Designing a helical minibinder for an Ig-like domain

The starting design is a 77-residue minibinder that lays two helices across the strands and neighboring loops of its target, an Ig-like domain-containing protein from Actinomycetes. All structures and effects on binding described here come from computer prediction, not from laboratory measurement.

Target sequence: MRTALALTTGLLALGTCLAAPASAAPAVEDGLVSCPLGVQNTSYTPGLTLTTPVPHVEVDSSGTLGPCVSTDLGHTGGTYEFGGSGNLNCLGGGSAGTGRITWSDPGTVPSRFTYTATLALRPNGTTVLVATGPITSGDYAGRTIVSTIVITSTDLLACTSPGGLTSASGPFLVTVL

Starting design: GEEERKELKKQLRETIEAHKAKVMRYVEIVKYDPANYGNPDKDPGEYGRDDVKLAELFKEIMELYLKAYSIRQKILQ

Computed backbone of the complex, before any changes:
Amino acid sequence: MRTALALTTGLLALGTCLAAPASAAPAVEDGLVSCPLGVQNTSYTPGLTLTTPVPHVEVDSSGTLGPCVSTDLGHTGGTYEFGGSGNLNCLGGGSAGTGRITWSDPGTVPSRFTYTATLALRPNGTTVLVATGPITSGDYAGRTIVSTIVITSTDLLACTSPGGLTSASGPFLVTVL
Amino acid sequence: GEEERKELKKQLRETIEAHKAKVMRYVEIVKYDPANYGNPDKDPGEYGRDDVKLAELFKEIMELYLKAYSIRQKILQ
């Protein structure tokens, strides 16, 4: 109405005042979000072992995010999935793949991403996987996702079994930079 | 009021920016740590100090997250 008509009269030529204050563009530019309290469920096919040469492994992961904090206040949680592959064993390696975050908040668009990941056994006896890469579409497109999975020393006992470590669950930390 | 809410949003941004900086440092250490790539020039004691640094960074990351969450809750009140 009156505000829209005034904006329409003045702003069809300018086009900016309706979109800028509440538009997706400012939220995208300011879209820092962190979800350090998520849960991951990850499978490895074949299971992670101690064998050499380091075998080719398929990785599939899914789980939950949240509660999240974000500068836009509109990304509070969700679910994720990712999948990829690479040469991995329990001592380390690298992988690459794609994934998606489905945000739980109204009006959000799933964030799709690609990633590369490094997996490494730490001196404290855990294995840490760090994945990074660009968000390619949806909310936060153009920004970088960072995620971390920790495989506990208890879960790593399976590395010596005939089938290896085929799955693990635990915390999942996600940050959009 | 409006001024208070504006100040809280500024504090939230600053807190999340600080959190981001710590996450970037954490990733840098883990992803490119010579221990991950079998660096022969790195002794075992040096590897242990990297894990201490990573634990301290993780603590700071979580502290900044909790601070940001607290600020968020005040904004949403």

The binder's first helix runs from target Asp30 and Leu32 across a strand surface that includes Val128, Val130 and Leu177. The second helix returns from target Arg122 and Pro123 toward the loops bearing Pro36 and Val69. Each design below is compared with the working design, the best one up to that point.

What does R13H+H19S+Y65M do? Binder Arg13 forms a salt bridge with target Asp30, and His19 hydrogen-bonds to target Ser34. Binder Tyr65 lies against target Pro36, Leu37 and Val69 while hydrogen-bonding to the backbone of Pro67.

Result: The combination is predicted to be very harmful, and the starting design stays. The binder can no longer be placed reliably. Disturbing several polar contacts at once may be responsible, but no single replacement can be blamed.

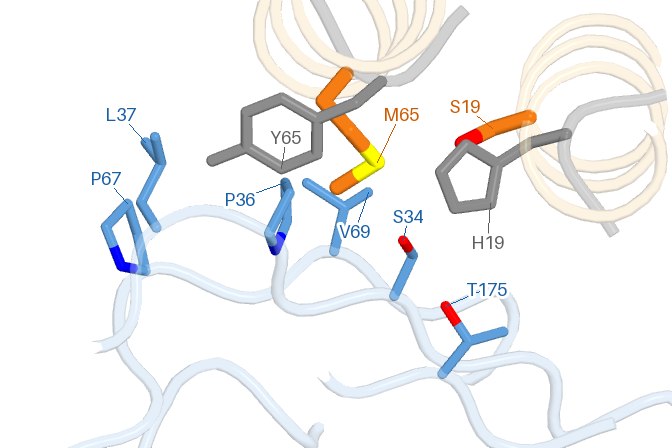
Y65M and H19S near target Ser34, Pro36 and Val69, with old side chains gray, new ones orange and target residues blue. Only one of the repeated predictions is pictured each time, with dashes for its possible hydrogen bonds; some don't hold up in repeat predictions, and the text doesn't count them.

Binder Lys31 rests against target Thr118 and hydrogen-bonds to Thr132. What happens when K31E reverses its charge?

Result: The replacement is predicted to be harmless, but brings no gain and is not kept. Glu31 only grazes target Val130 and Thr132, which suggests that the lysine's contacts contribute little.

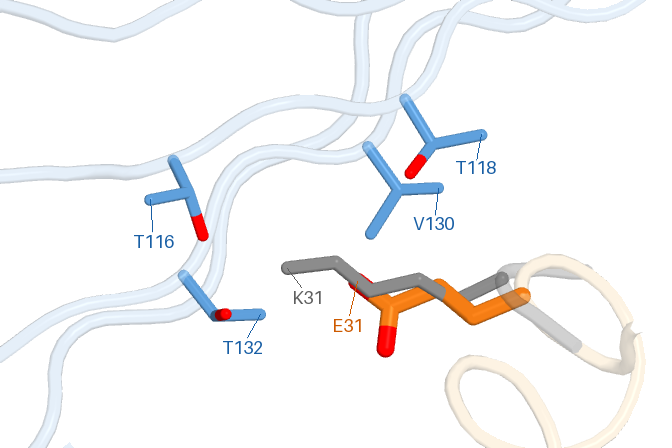
K31E beside target Thr118, Val130 and Thr132.

How does V23K+N36K+Y65I fare? Binder Val23 touches target Thr175, binder Asn36 has no steady partner, and binder Tyr65 spans the target's Pro36 and Val69 loops.

Result: This design is strongly disfavored by the calculation and is dropped. No dependable bound arrangement emerges. A charge buried at position 23 and the loss of the ring at 65 are both plausible causes.

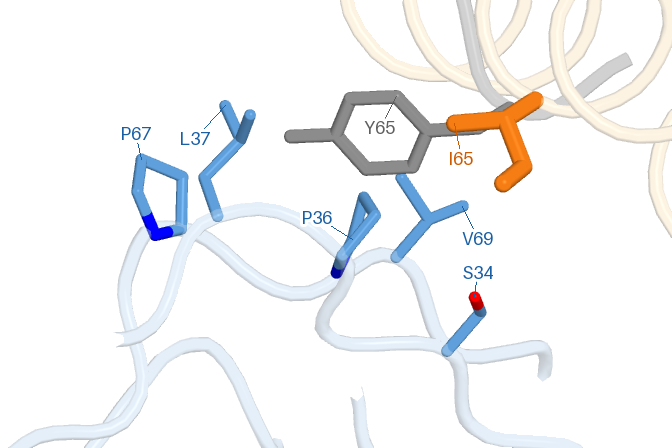
Y65I among target Pro36, Leu37, Pro67 and Val69.

What comes of adding aromatic rings with K31Y+M62W? Binder Lys31 meets target Thr118 and Thr132, while binder Met62 leans on target Pro36.

Result: The pair is expected to hurt and is set aside. Tyr31 makes backbone hydrogen bonds to target Thr116, Thr118 and Val130, and Trp62 reaches target Leu37 as well as Pro36. These added contacts do not explain the decline.

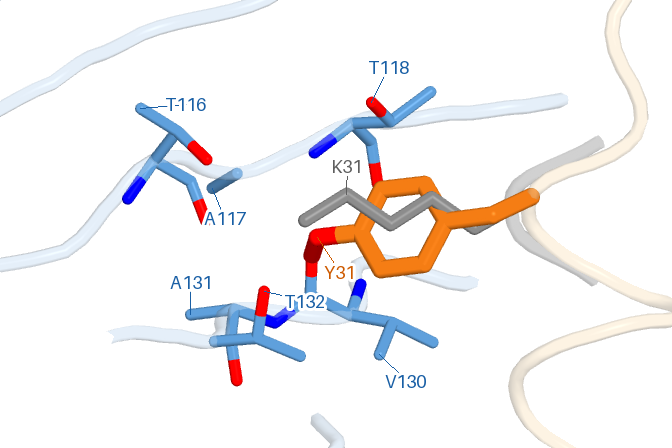
K31Y with target Thr116, Thr118, Val130 and Thr132.

Binder Leu12 skims target Ser70, Thr71 and Leu73, and binder Val23 sits on target Thr175. What is the effect of L12P+V23M?

Result: It is predicted to be harmful, so the working design stands. Pro12 has no lasting contact, and Met23 only brushes target Leu173 and Thr175. Proline lacks the backbone hydrogen that a helix needs and may distort this one, though the methionine could also fit poorly.

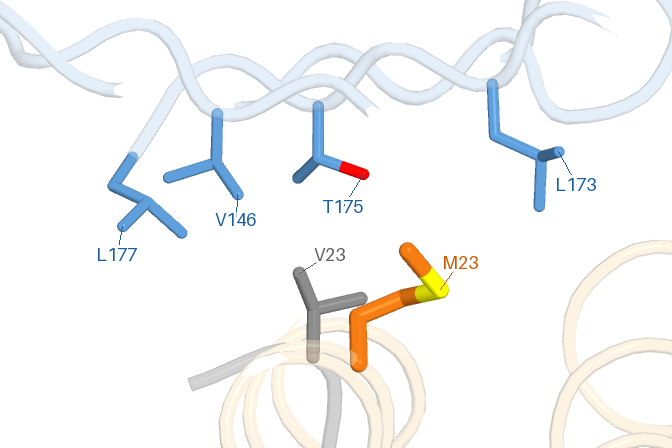
V23M near target Val146, Leu173 and Thr175.

What if two tyrosines change, in Y47M+Y69F? Binder Tyr47 contacts target Pro123, and binder Tyr69 covers target Pro67 and Val69.

Result: The design is expected neither to help nor to hurt, and is not adopted. Met47 and Phe69 keep the same partners, so nonpolar contact seems sufficient here, without either hydroxyl group.

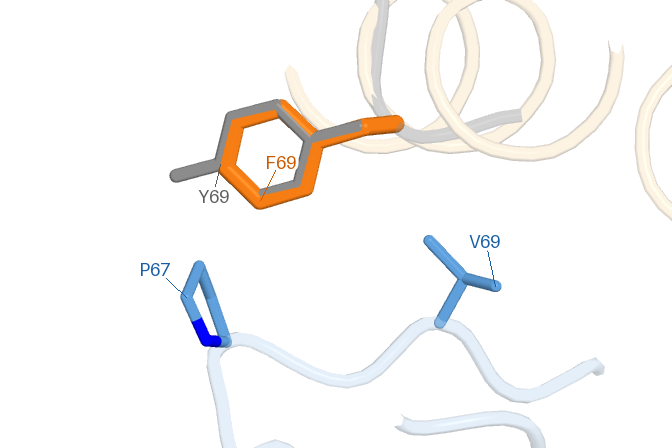
Y69F by target Pro67 and Val69, with the old binder overlaid on the new pose.

What does Y65H do alone? It puts a smaller, more polar ring where binder Tyr65 touches target Pro36, Leu37 and Val69 and bonds to the Pro67 backbone.

Result: Histidine is disfavored by the calculation, and tyrosine stays. His65 hydrogen-bonds to target Ser34 and retains Pro36 and Val69, but loses Leu37 and the bond to Pro67. Tyrosine's longer reach probably ties the two target loops to the binder more effectively.

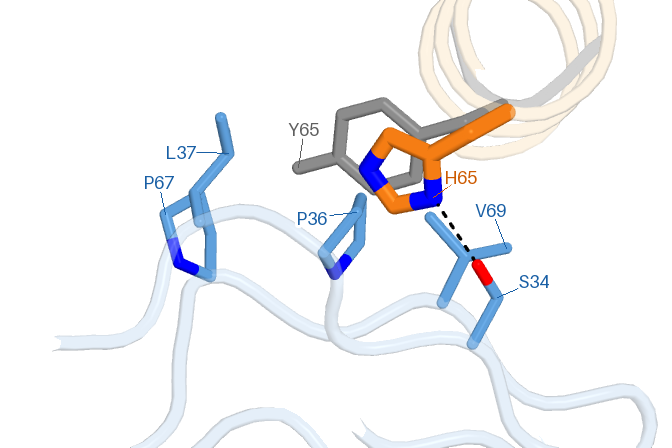
Y65H amid target Ser34, Pro36, Leu37, Pro67 and Val69.

How does H19N+M62Q compare, given that binder His19 both touches and hydrogen-bonds to target Ser34, and binder Met62 lies on target Pro36?

Result: Together they are expected to hurt, and neither is kept. Asn19 preserves the hydrogen bond but not the close fit, while Gln62 leaves target Pro36 and scarcely reaches Leu37. Lost packing at either position may account for the cost.

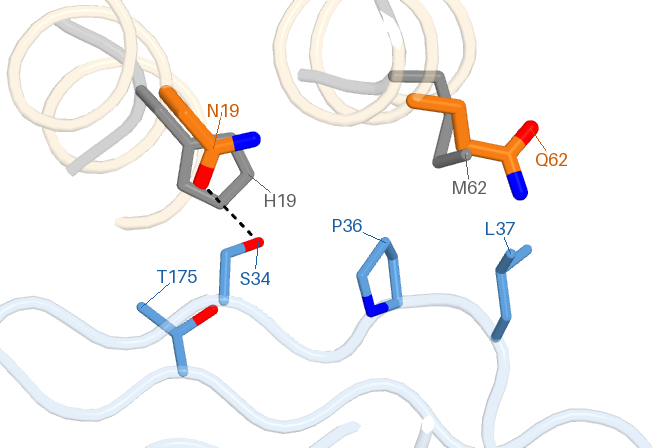
H19N and M62Q with target Ser34, Pro36 and Leu37.

Binder Ile16 nestles among target Leu32, Val69, Ser70 and Thr71. What follows from I16L, which moves the side chain's branch outward?

Result: The replacement is predicted to be very helpful and enters the working design. Leu16 has the same neighbors, while binder Tyr65 gains contact with target Ser34 and binder Arg72 with target Val69. Leucine's shape may seat the binder better, and it generally suits helices better than isoleucine does.

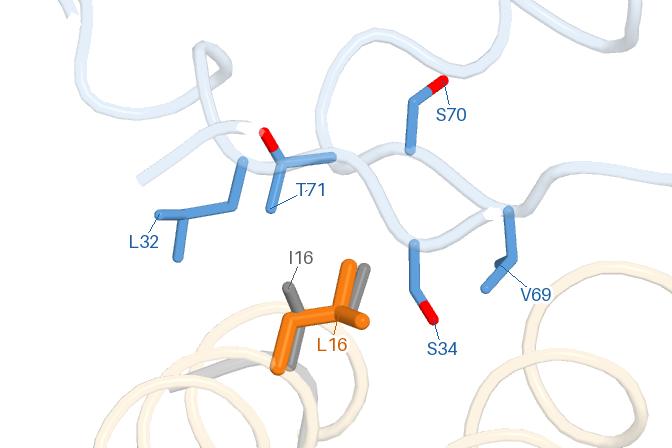
I16L among target Leu32, Val69, Ser70 and Thr71.

With Leu16 in place, what does R13E+L54S+A68L do? Binder Arg13 pairs with target Asp30 and touches Glu29 and Thr71. Binder Leu54 grazes target Arg122, and binder Ala68 meets target Val69.

Result: The set is expected to hurt badly and is discarded. Glu13 puts a negative charge near target Asp30, and Ser54 has no steady contact. Leu68 still touches target Val69, but binder Leu16 no longer does. Repulsion and crowding are both reasonable suspects.

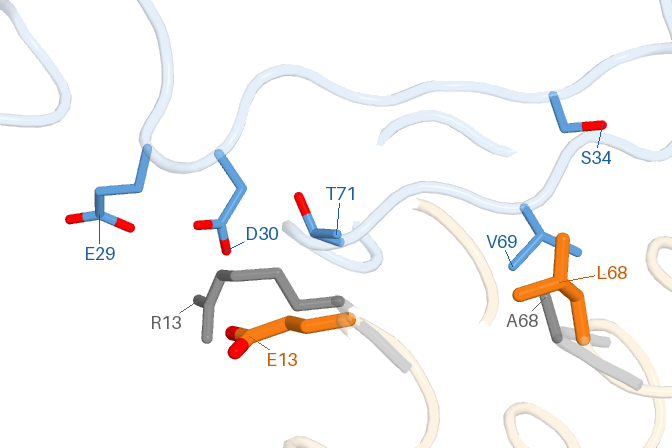
R13E and A68L near target Glu29, Asp30, Val69 and Thr71.

What about K20N+V30L+Y37P? Binder Lys20 lies along target Leu177, binder Val30 covers target Val128 and Val130, and Tyr37, in the binder's loop, has no consistent partner.

Result: These are predicted to be harmless, without enough benefit to be carried forward. Asn20 adds a hydrogen bond to the target's Val176 backbone, Leu30 extends to target Thr148, and Pro37 stays free. Contacts lost elsewhere may offset the additions.

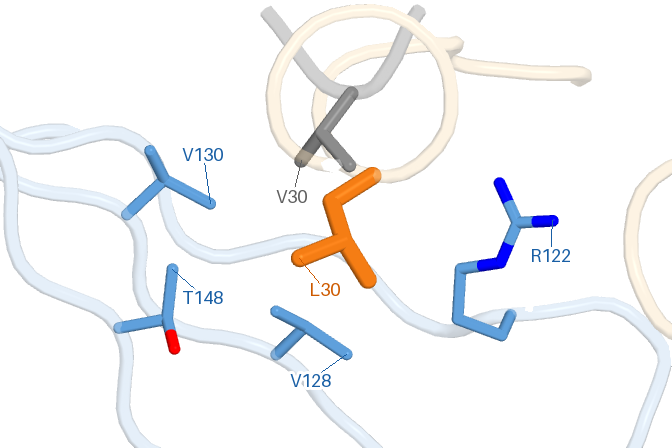
V30L against target Val128, Val130 and Thr148.

Binder Pro34 makes no steady contact, and binder Gly48 only just reaches target Pro123. How does P34A+G48L turn out?

Result: The pair is favored by the calculation and joins the working design. Ala34 lightly touches target Thr118 and Ala120, Leu48 settles against target Pro123, and binder Asp33 now meets target Arg122. The gain could reflect new nonpolar contact, steadier helices once proline and glycine are gone, or both.

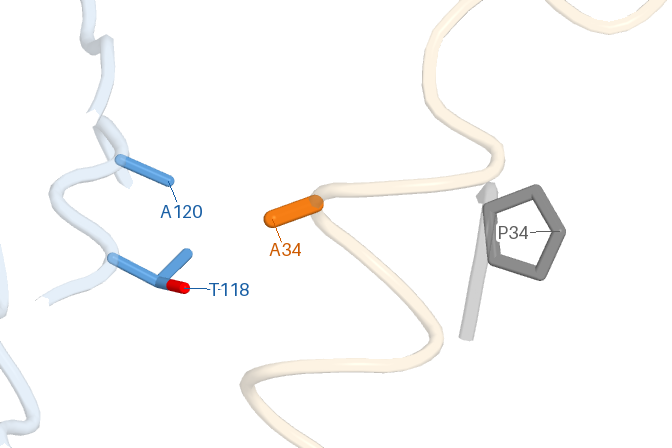
P34A near target Thr118 and Ala120, with the old binder overlaid on the new pose.

What changes with R13K+V27Y+Y69D? Binder Arg13 contacts target Asp30 and Thr71, binder Val27 rests on target Val130, and binder Tyr69 on target Pro67 and Val69.

Result: The net effect is predicted to be neutral, leaving the working design as it is. Lys13 lacks the salt bridge and Asp69 gives up target Pro67, while Tyr27 spreads onto target Ala131, Thr132 and Val146. Gains and losses may cancel, or each may be small.

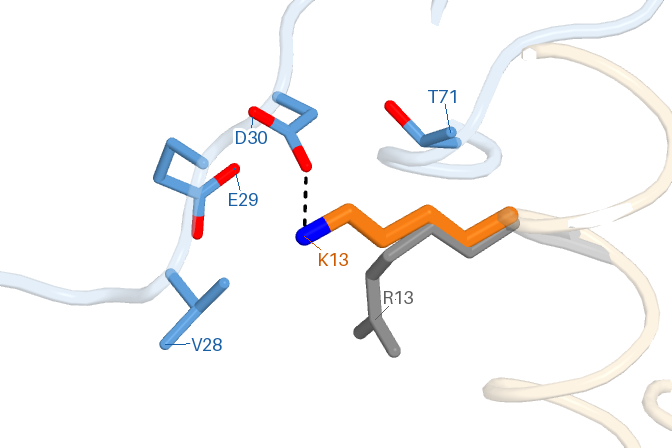
R13K beside target Glu29, Asp30 and Thr71.

What is the outcome of K20A+D50N+D51E? Binder Lys20 touches target Leu177, and binder Asp50 skims target Arg122. Binder Asp51 forms a salt bridge with that arginine, touches target Pro123 and hydrogen-bonds to the Asn124 backbone.

Result: This combination is expected to help and becomes the working design. Ala20 and Asn50 keep their predecessors' contacts, and Glu51 holds the salt bridge while bonding to target Asn124. Binder Met24 gains contact with target Leu177, although binder Arg13 loses its salt bridge. A closer fit around Leu177 is one possible reason, but the replacements are not separated here.

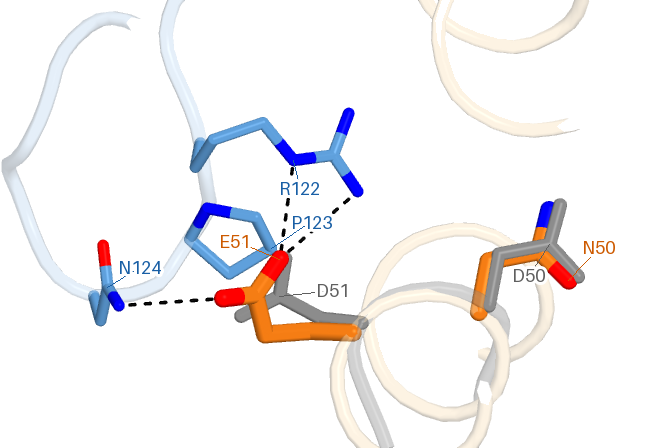
D51E and D50N with target Arg122, Pro123 and Asn124.

Binder Tyr37 now touches target Leu121, and binder Glu51 engages target Arg122, Pro123 and Asn124. What does Y37L+E51D do?

Result: It is predicted to be harmless, with no advantage, and is not kept. Binder Leu37 has no steady contact, while Asp51 retains the salt bridge. Either acid appears to serve, so glutamate's extra length is unlikely to explain the previous gain alone.

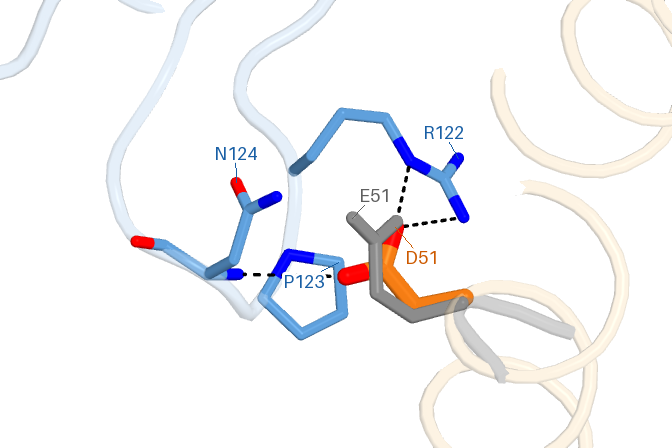
E51D next to target Arg122, Pro123 and Asn124.

What happens when E51N removes the charge that pairs binder Glu51 with target Arg122?

Result: The calculation neither favors nor disfavors it, and Glu51 remains. Asn51 hydrogen-bonds to target Arg122 and still touches Pro123, suggesting that a neutral polar group can stand in for the salt bridge.

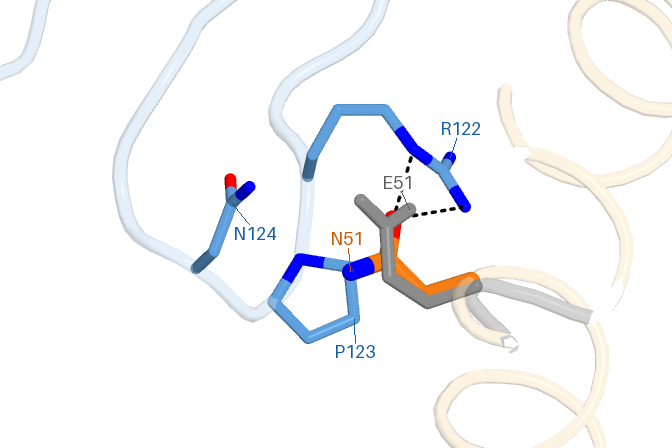
E51N alongside target Arg122, Pro123 and Asn124.

The best design overall carries I16L+K20A+P34A+G48L+D50N+D51E. It is strongly favored by the calculation over the start, and its interface is predicted with confidence.

Final design: GEEERKELKKQLRETLEAHAAKVMRYVEIVKYDAANYGNPDKDPGEYLRNEVKLAELFKEIMELYLKAYSIRQKILQ

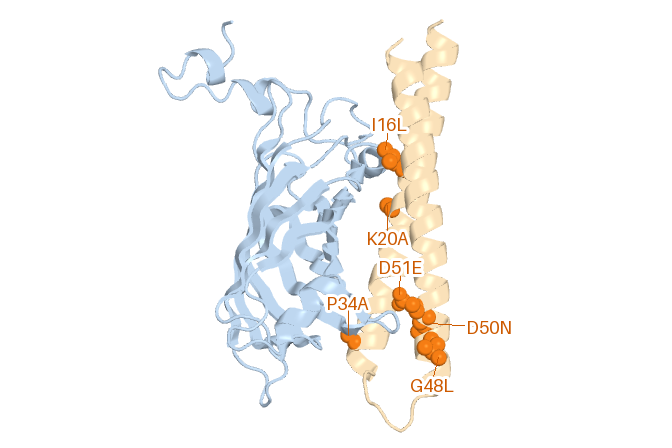
The final complex, with the target pale blue, the binder pale orange and side chains that differ from the start as orange spheres.

The predictions favor a binder that fits closely against the target's loops around Leu32, Pro36 and Val69. The clearest preferences, each isolated by a single replacement, are leucine over isoleucine at binder position 16 and tyrosine over histidine at 65. Binder His19, Val23, Met62 and Ala68 also seem worth keeping, though that evidence comes from combined replacements. Across the target's strands, nonpolar side chains at binder positions 23, 24, 27 and 30 supply the contact, and alanine suffices at 20.

Near target Arg122 and Pro123, the predictions favor binder Ala34 together with Leu48, and accept an acid or asparagine at 51. Binder positions 37, 47 and 69 appear forgiving. The disfavored combinations suggest avoiding proline at 12, an acid at 13 facing target Asp30, long or charged side chains at 23, and extra bulk at 62 or 68. Added contacts alone do not ensure better predicted binding, and a change of shape among the same neighbors can matter more.